Scientist: The target is an oxidoreductase molybdopterin-binding domain-containing protein from Thermoplasmata, and the binder is a nanobody. These are the two starting sequences.

Target sequence: MNKKEAIVSAVAFFLLATGITSNAYLHLRHIEKGDYISIGNEKVYIDDIFETCGIMTFEVNEKGVMKNYTGALLSDIINMSHIENPQEHKYVIIASDGYQKTVEWKDMMNGIITEEKRIIFPNLPRAFWIRDVIKIEVM
Starting nanobody: EVQLQASGGGLVQAGGSLRLSCAASRSLSDFRFVGWYRQAPGKQRELVASINRIGRTAYPDSVKGRFAISRDNAENTVYLQMNSLKPEDTAVYYCNTEDRKRQEFWGQGTQVTVSS

Co-folded model of the target and the binder:
Amino acid sequence: MNKKEAIVSAVAFFLLATGITSNAYLHLRHIEKGDYISIGNEKVYIDDIFETCGIMTFEVNEKGVMKNYTGALLSDIINMSHIENPQEHKYVIIASDGYQKTVEWKDMMNGIITEEKRIIFPNLPRAFWIRDVIKIEVM
Amino acid sequence: EVQLQASGGGLVQAGGSLRLSCAASRSLSDFRFVGWYRQAPGKQRELVASINRIGRTAYPDSVKGRFAISRDNAENTVYLQMNSLKPEDTAVYYCNTEDRKRQEFWGQGTQVTVSS
Repeated sequence: MNKKEAIVSAVAFFLLATGITSNAYLHLRHIEKGDYISIGNEKVYIDDIFETCGIMTFEVNEKGVMKNYTGALLSDIINMSHIENPQEHKYVIIASDGYQKTVEWKDMMNGIITEEKRIIFPNLPRAFWIRDVIKIEVM
Repeated sequence: EVQLQASGGGLVQAGGSLRLSCAASRSLSDFRFVGWYRQAPGKQRELVASINRIGRTAYPDSVKGRFAISRDNAENTVYLQMNSLKPEDTAVYYCNTEDRKRQEFWGQGTQVTVSS
């Protein structure tokens, strides 16, 4: 291997190692911070939600099978987000595929989000039980 | 390994009260929350009270106003005060917790029987 080829190989190896190291660092930071949803412009991490919010379980009938959903109260999550007069707003719940529903504060007071980012409203139709929630917009 | 010891169950007349205890083998600060669940024969297990690390509580409507959960960090113990008991409160009661890595731990159950 001549000197020119050795230099090119060393530079390529260094660039690959730097790229792998940077990617590993970003991956580790993501794991440490964990999963989140956006409320307005704020990221609200699922681990912080379950550390600070009230936890509730609802039993529901799914196609003849009783299932329990455990999650954090949505009203508590809104309180984490510095929204003034939360009772005077409507909330748009947005899934990763763009599906969305608008609910009122009274619905947020009776709803939960699971660790899997599914919102359950036991007093609303199943169309409102949105999976893969990424964002809650405040109107 | 976390061990949870639930106690305080028994037979009580309707309208009466019981206090359940759940003693943990580790500091309560290690847990994301502590919950009390109950299961009656032929029914699914349901949450009746929860308390998180900062003391925020939650209750389903079926027991709200009648049940109160509390914690004593010095004794690593969580309590469930059950008042105005009804026959439909008859069940095996379990305490449950989750650590920060989402590992779940369950205590052995304690029987609560409410006679009419």

Every structure and binding effect here is a computed estimate, not a measurement, and only experiments could confirm it. The first design is S50N/R102Q, with one substitution in CDR2 and one in CDR3. How does it compare with the start?

Colleague: Predicted binding is reduced, so the start remains the best design so far. In the start, Ser50 packs against the target's Ile55 and its side chain hydrogen-bonds to that residue's backbone. Arg102 forms salt bridges with the target's Asp47 and Glu115. The variant's contacts aren't modelled with confidence, but glutamine has no charge, so losing those salt bridges is a likely part of the cost. The pair can't tell us what Asn50 does by itself.

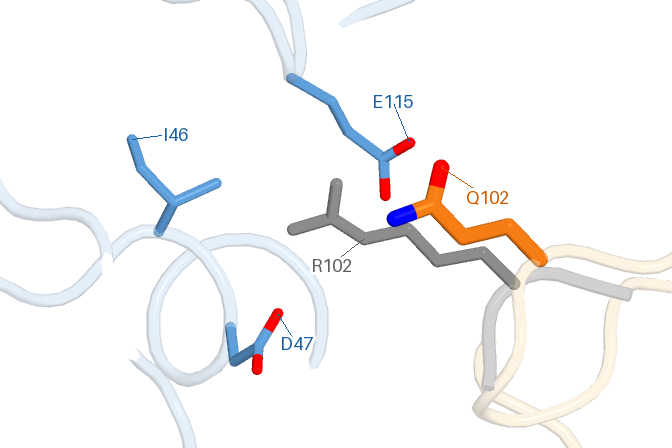
Close-up of R102Q near the target's Ile46, Asp47 and Glu115, with the old side chain in gray, the new one in orange and the target's residues in blue. Here and below, any dashes link polar atoms that lie close in one sampled model; the discussion ignores those that don't recur across predictions.

Scientist: Next is position 50 alone, with S50D. What does an acidic residue do there?

Colleague: It ranks lower than the start, which is kept. Ser50 is small and neutral, and it sits beside the target's Ile55. Aspartate brings a negative charge to that greasy neighbor, which probably suits it poorly. The new contacts can't be read reliably, so that is only an inference, but the drop does belong to this one substitution.

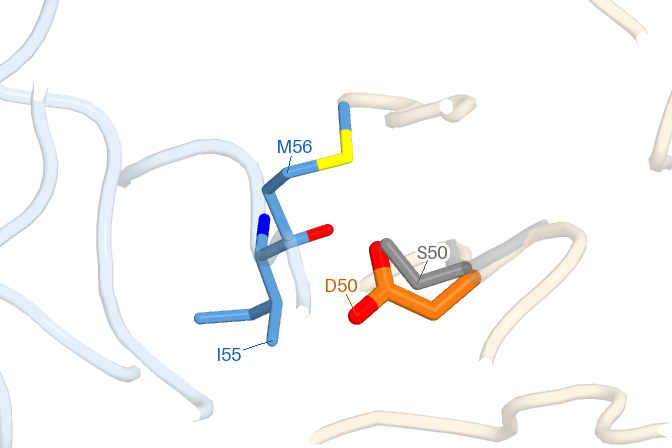
Close-up of S50D, laid onto the earlier design's pose, with the target's Ile55 and Met56.

Scientist: A58T is also a single substitution in CDR2. Does the slightly larger side chain fit?

Colleague: It is predicted to be damaging, and the start still stands. Ala58 packs against the target's Gly54 and Ile55. Threonine is bulkier and more polar, so it may be crowded there, though its own contacts are not confidently placed.

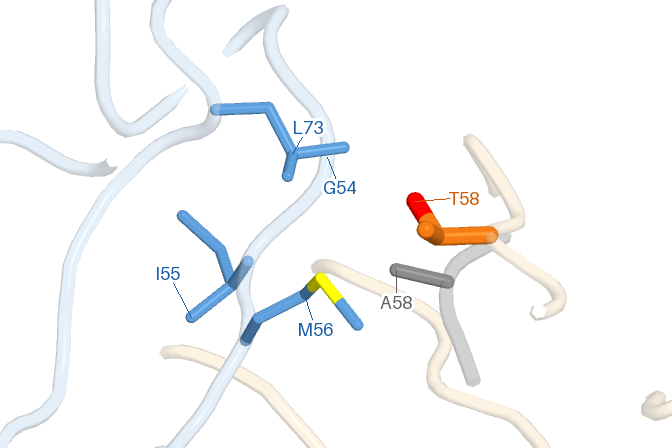
Close-up of A58T with the target's Gly54, Ile55, Met56 and Leu73.

Scientist: Then comes R32K/I54V, in CDR1 and CDR2. Both swaps are conservative. Do they matter?

Colleague: A great deal: predicted affinity rises by a large margin, and this becomes the best design so far. Arg32 packed on the target's Phe50 and paired with Glu115. Lys32 keeps both contacts, also packs on Asp47 and Glu51, and adds a salt bridge with Asp47. Val54 still packs on the target's Thr52 and gains a backbone-to-backbone hydrogen bond with Glu51. A positive charge among acidic residues makes sense, but arginine has one too, and the two substitutions arrived together, so neither can claim the gain.

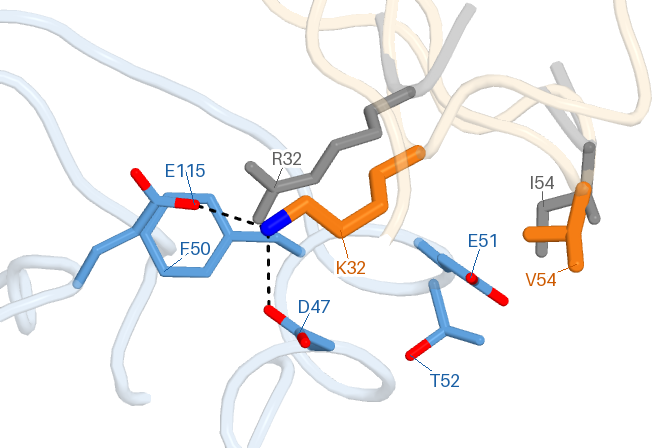
Close-up of R32K/I54V with the target's Asp47, Phe50, Glu51, Thr52 and Glu115.

Scientist: With Lys32 and Val54 carried forward, the next design is S50R/R53S. It puts an arginine at 50 and removes the one at 53.

Colleague: That ranks far lower, so both substitutions are dropped. Arg53 packs on the target's Glu51, forms a salt bridge with it and shares a backbone-to-backbone hydrogen bond. Serine has no charge to keep the salt bridge. Meanwhile, Arg50 would put a charge beside Ile55. Either could hurt, and the model gives no dependable contacts to separate them.

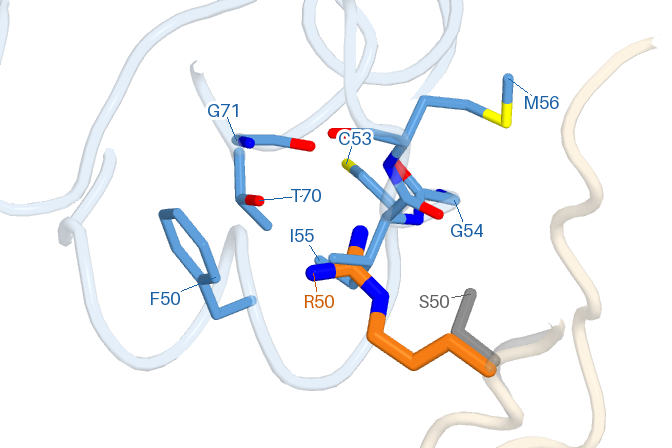
Close-up of S50R, laid onto the earlier design's pose, with the target's Phe50, Cys53, Gly54, Ile55, Met56, Thr70 and Gly71.

Scientist: What about F33Y/R102S, which joins a CDR1 substitution to one in CDR3?

Colleague: Predicted binding is strongly reduced, and the best design so far is unchanged. Phe33 packs on the target's Phe50 and Ile55. Arg102 has a salt bridge with Asp47, packs on Glu115 and reaches that residue's backbone with a side-chain hydrogen bond. Serine is short and uncharged, so it can't replace the salt bridge. The share owed to Tyr33 stays unknown.

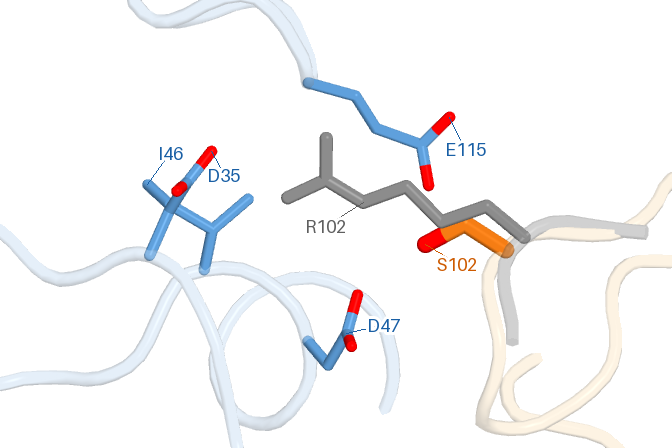
Close-up of R102S, laid onto the earlier design's pose, with the target's Asp35, Ile46, Asp47 and Glu115.

Scientist: N52D/R100F changes one residue in CDR2 and one in CDR3. Is either tolerated?

Colleague: Not as a pair: the design falls far below the best, which is kept. Asn52 hydrogen-bonds through its side chain to the backbone of the target's Glu51, Thr52 and Cys53, while Arg100 forms a salt bridge with Glu51. The likely problem is charge, since Asp52 adds a negative one near Glu51 and Phe100 removes a positive one.

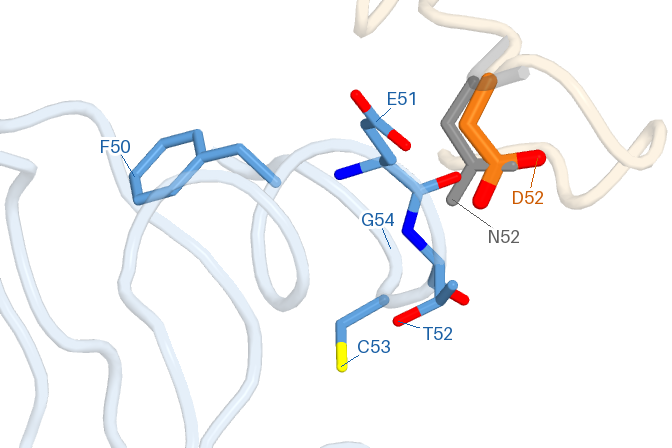
Close-up of N52D, laid onto the earlier design's pose, with the target's Phe50, Glu51, Thr52, Cys53 and Gly54.

Scientist: F33G/R102Q returns to positions 33 and 102 with different residues. What happens?

Colleague: Predicted affinity falls sharply, and nothing is carried forward. Glycine has no side chain to cover the target's Phe50 and Ile55 as Phe33 does, and neutral Gln102 can't form the salt bridge with Asp47. Both losses probably count, but the design can't divide the blame.

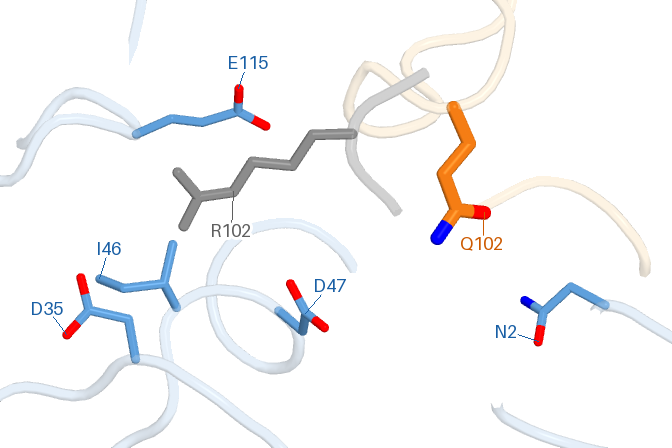
Close-up of R102Q with the target's Asn2, Asp35, Ile46, Asp47 and Glu115.

Scientist: R53K stands alone, with one basic residue replacing another in CDR2. Does it change anything?

Colleague: Yes, it ranks higher and becomes the best design so far. Lys53 keeps every kind of contact that Arg53 had with the target's Glu51: the packing, the salt bridge and the backbone-to-backbone hydrogen bond. What differs lies elsewhere. Gln44 gains a hydrogen bond with Asn68, and Arg100 now packs on Glu51 and forms a salt bridge with Asp48. Those additions may explain the improvement, since the contacts at 53 itself don't.

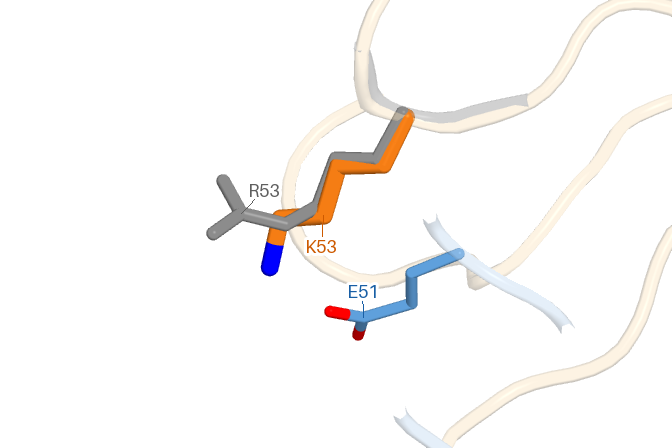
Close-up of R53K with the target's Glu51.

Scientist: With Lys53 in place, K32N/R102H alters two basic positions at once. How does it do?

Colleague: It is predicted to be very damaging, so Lys32 and Arg102 stay. Lys32 forms salt bridges with the target's Asp47 and Glu115, and Arg102 pairs with Asp35 and Asp47. Asparagine is neutral and histidine is often uncharged, so this acidic area probably loses much of its partner charge. The new contacts are too uncertain to say more.

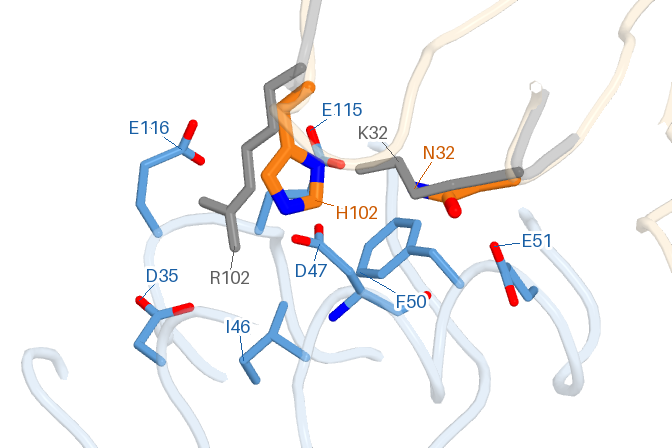
Close-up of K32N/R102H, laid onto the earlier design's pose, with the target's Asp35, Ile46, Asp47, Phe50, Glu51, Glu115 and Glu116.

Scientist: K32R/R102K keeps a positive charge at both of those positions. Is charge enough?

Colleague: Apparently not, because the design ranks far lower and is set aside. Arg32 retains the salt bridges with the target's Asp47 and Glu115 but no longer packs on Asp47. Lys102 pairs with Glu115, yet loses its salt bridges with Asp35 and Asp47 and the hydrogen bond to Glu115's backbone. Lys53 also loses its salt bridge with Glu51. Having the right charge seems insufficient if the side chain can't make the same set of contacts.

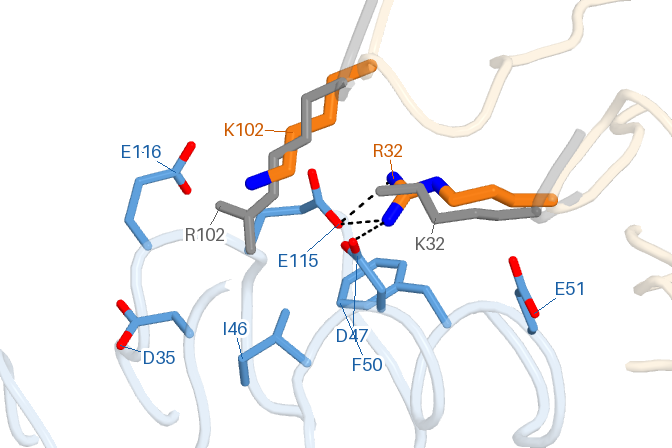
Close-up of K32R/R102K with the target's Asp35, Ile46, Asp47, Phe50, Glu51, Glu115 and Glu116.

Scientist: Y59N/E98T looks gentler. Glu98 lies near the target's Glu115, so does removing that like charge help?

Colleague: No, predicted binding is reduced, and the best design so far is retained. Tyr59 has only a marginal contact with the target's Met56, and Asn59 is much the same. Thr98 touches Glu115 slightly and does remove the like charge. These contacts don't explain the drop.

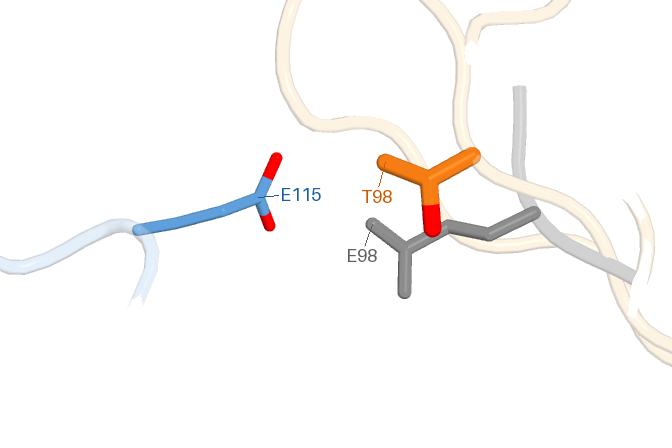
Close-up of E98T with the target's Glu115.

Scientist: S50N/N52A changes two neighboring CDR2 positions. Where does it rank?

Colleague: It ranks higher, so Asn50 and Ala52 are carried forward in the new best design. The contacts are mixed. Ser50's hydrogen bond to the backbone of the target's Ile55 is gone, though Asn50 packs on that residue. Ala52 gives up Asn52's hydrogen bonds to three backbone positions and keeps only packing on Thr52. Nearby, Val54 now packs on Glu51 as well, and Arg56 packs on Cys53 instead of Gly54. That tally doesn't clearly account for the gain, and the pair leaves each substitution's share open.

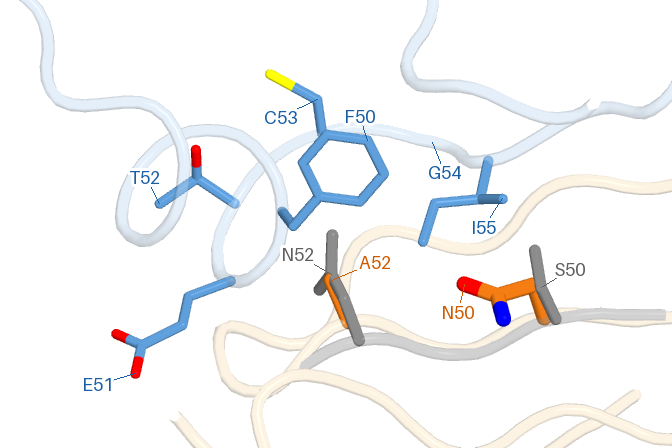
Close-up of S50N/N52A with the target's Phe50, Glu51, Thr52, Cys53, Gly54 and Ile55.

Scientist: From there, K53A/Y59R removes one basic residue and adds another six positions along. Does the trade work?

Colleague: Predicted affinity falls by a wide margin, and the best design so far keeps Lys53 and Tyr59. Alanine can't form Lys53's salt bridge with the target's Glu51, a likely source of harm. Arg59 sits where tyrosine only grazes Met56, and its effect isn't isolated.

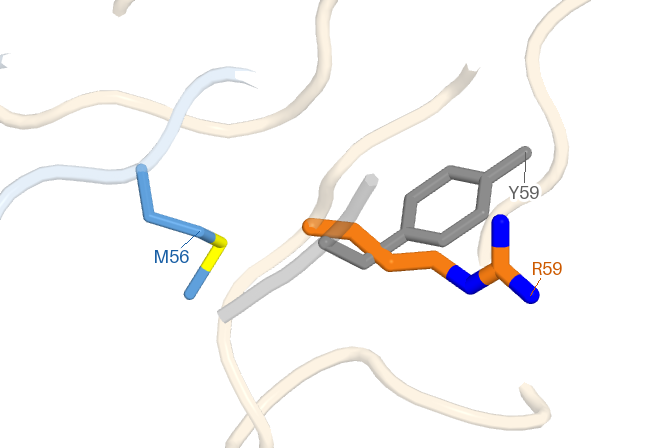
Close-up of Y59R, laid onto the earlier design's pose, with the target's Met56.

Scientist: R56Y/R102F replaces two arginines with aromatic residues. What is the result?

Colleague: It is far worse in the predictions, so both arginines remain. Arg56 forms a salt bridge with the target's Asp76, and Arg102 forms them with Asp35 and Asp47. Neither tyrosine nor phenylalanine carries a positive charge to replace those, which probably matters more than any added aromatic surface.

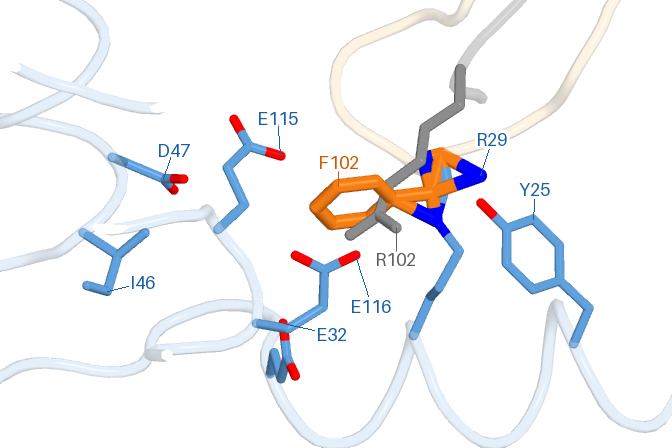
Close-up of R102F with the target's Tyr25, Arg29, Glu32, Ile46, Asp47, Glu115 and Glu116.

Scientist: A52N/K53R puts the starting residues back at both positions. Is that tolerated now?

Colleague: No, the design ranks far below the best, and Ala52 and Lys53 stay. Arg53 could still carry the charge that faces the target's Glu51, and asparagine could in principle hydrogen-bond again, so simple chemistry doesn't explain such a large drop. The result does agree with the earlier preference for lysine at 53.

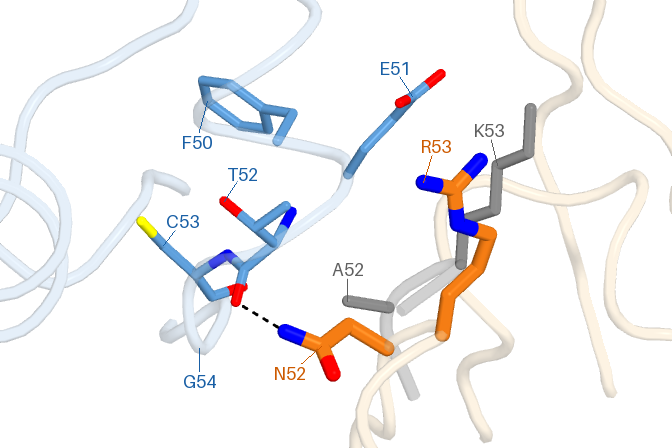
Close-up of A52N/K53R with the target's Phe50, Glu51, Thr52, Cys53 and Gly54.

Scientist: E98I tests position 98 without a partner. What does a greasy residue do there?

Colleague: It is strongly damaging in the predictions, and Glu98 is kept. The like charge near the target's Glu115 disappears, and Ile98 makes only slight contact. However, the nanobody's Arg100 loses its packing on Asp47 and Glu51 and its salt bridge with Asp48. Perhaps Glu98 helps Arg100 stay well placed, though that is an inference.

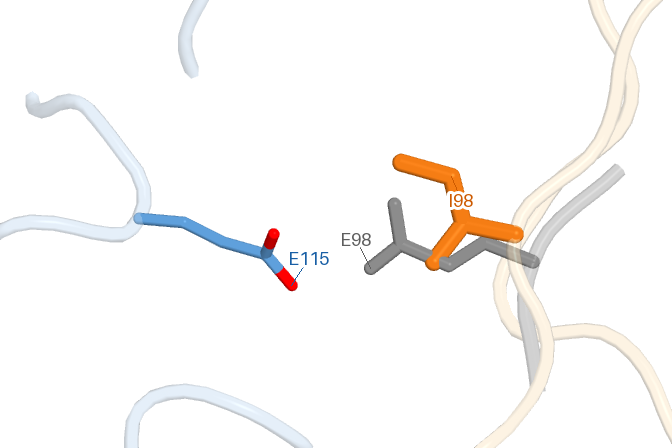
Close-up of E98I with the target's Glu115.

Scientist: And K32R/F33Y, two neighbors in CDR1?

Colleague: Predicted binding is greatly reduced, so the best design so far doesn't change. Arg32 keeps its salt bridges with the target's Asp47 and Glu115 but loses its packing on Asp47. Tyr33 still packs on Ile55 but no longer on Phe50. Arg100 also loses its contacts with Asp47 and Asp48. Tyrosine's added polarity may suit this greasy spot less well, but the two effects can't be separated.

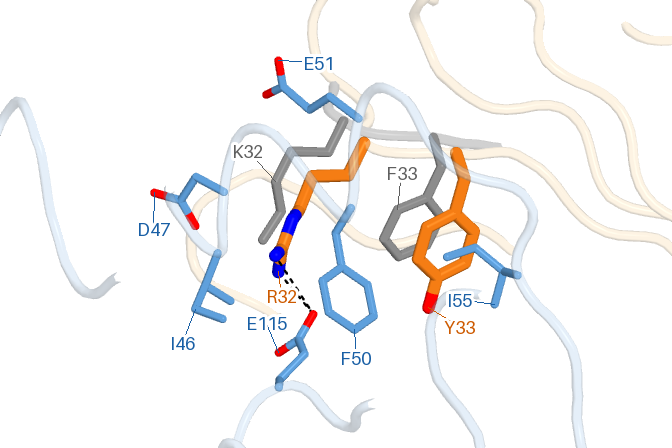
Close-up of K32R/F33Y with the target's Ile46, Asp47, Phe50, Glu51, Ile55 and Glu115.

Scientist: So which design comes out on top, and what does it carry?

Colleague: The overall best is the start plus R32K, S50N, N52A, R53K and I54V. It is predicted to bind far better than the start.

Best nanobody overall: EVQLQASGGGLVQAGGSLRLSCAASRSLSDFKFVGWYRQAPGKQRELVANIAKVGRTAYPDSVKGRFAISRDNAENTVYLQMNSLKPEDTAVYYCNTEDRKRQEFWGQGTQVTVSS

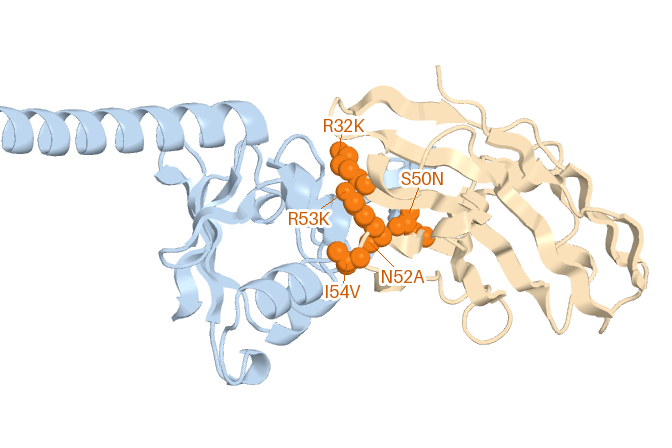
The whole final complex, with the target in pale blue, the nanobody in pale orange and the side chains that differ from the start as orange spheres.

Scientist: What, then, does this target want from a binder?

Colleague: The predictions favor basic side chains facing its acidic residues. Lys32 serves Asp47 and Glu115, Lys53 serves Glu51, Arg56 serves Asp76, Arg100 serves Asp48 and Glu51, and Arg102 serves Asp35 and Asp47. The type of basic residue matters too. Lysine beats arginine at 53 when tested alone. Lysine at 32 and arginine at 102 are also favored, but only from paired substitutions. Every replacement of Arg102 ranks lower, always with a partner, and Arg56 and Arg100 were each changed only once, also in pairs.

Between those charges, the target's Phe50 and Ile55 favor a greasy aromatic at 33, where phenylalanine outlasts tyrosine and glycine in paired tests. Position 58 favors small alanine over threonine. At 50, a neutral residue looks safest: aspartate alone is harmful, arginine fails in a pair, and asparagine does well only alongside Ala52. Alanine at 52 and valine at 54 belong to successful pairs, so their own value is unproven.

What to avoid is losing positive charge at the acidic contacts, placing charge beside Ile55, or assuming that a like charge must go. Glu98 sits near Glu115, yet replacing it with isoleucine alone is predicted to be strongly damaging.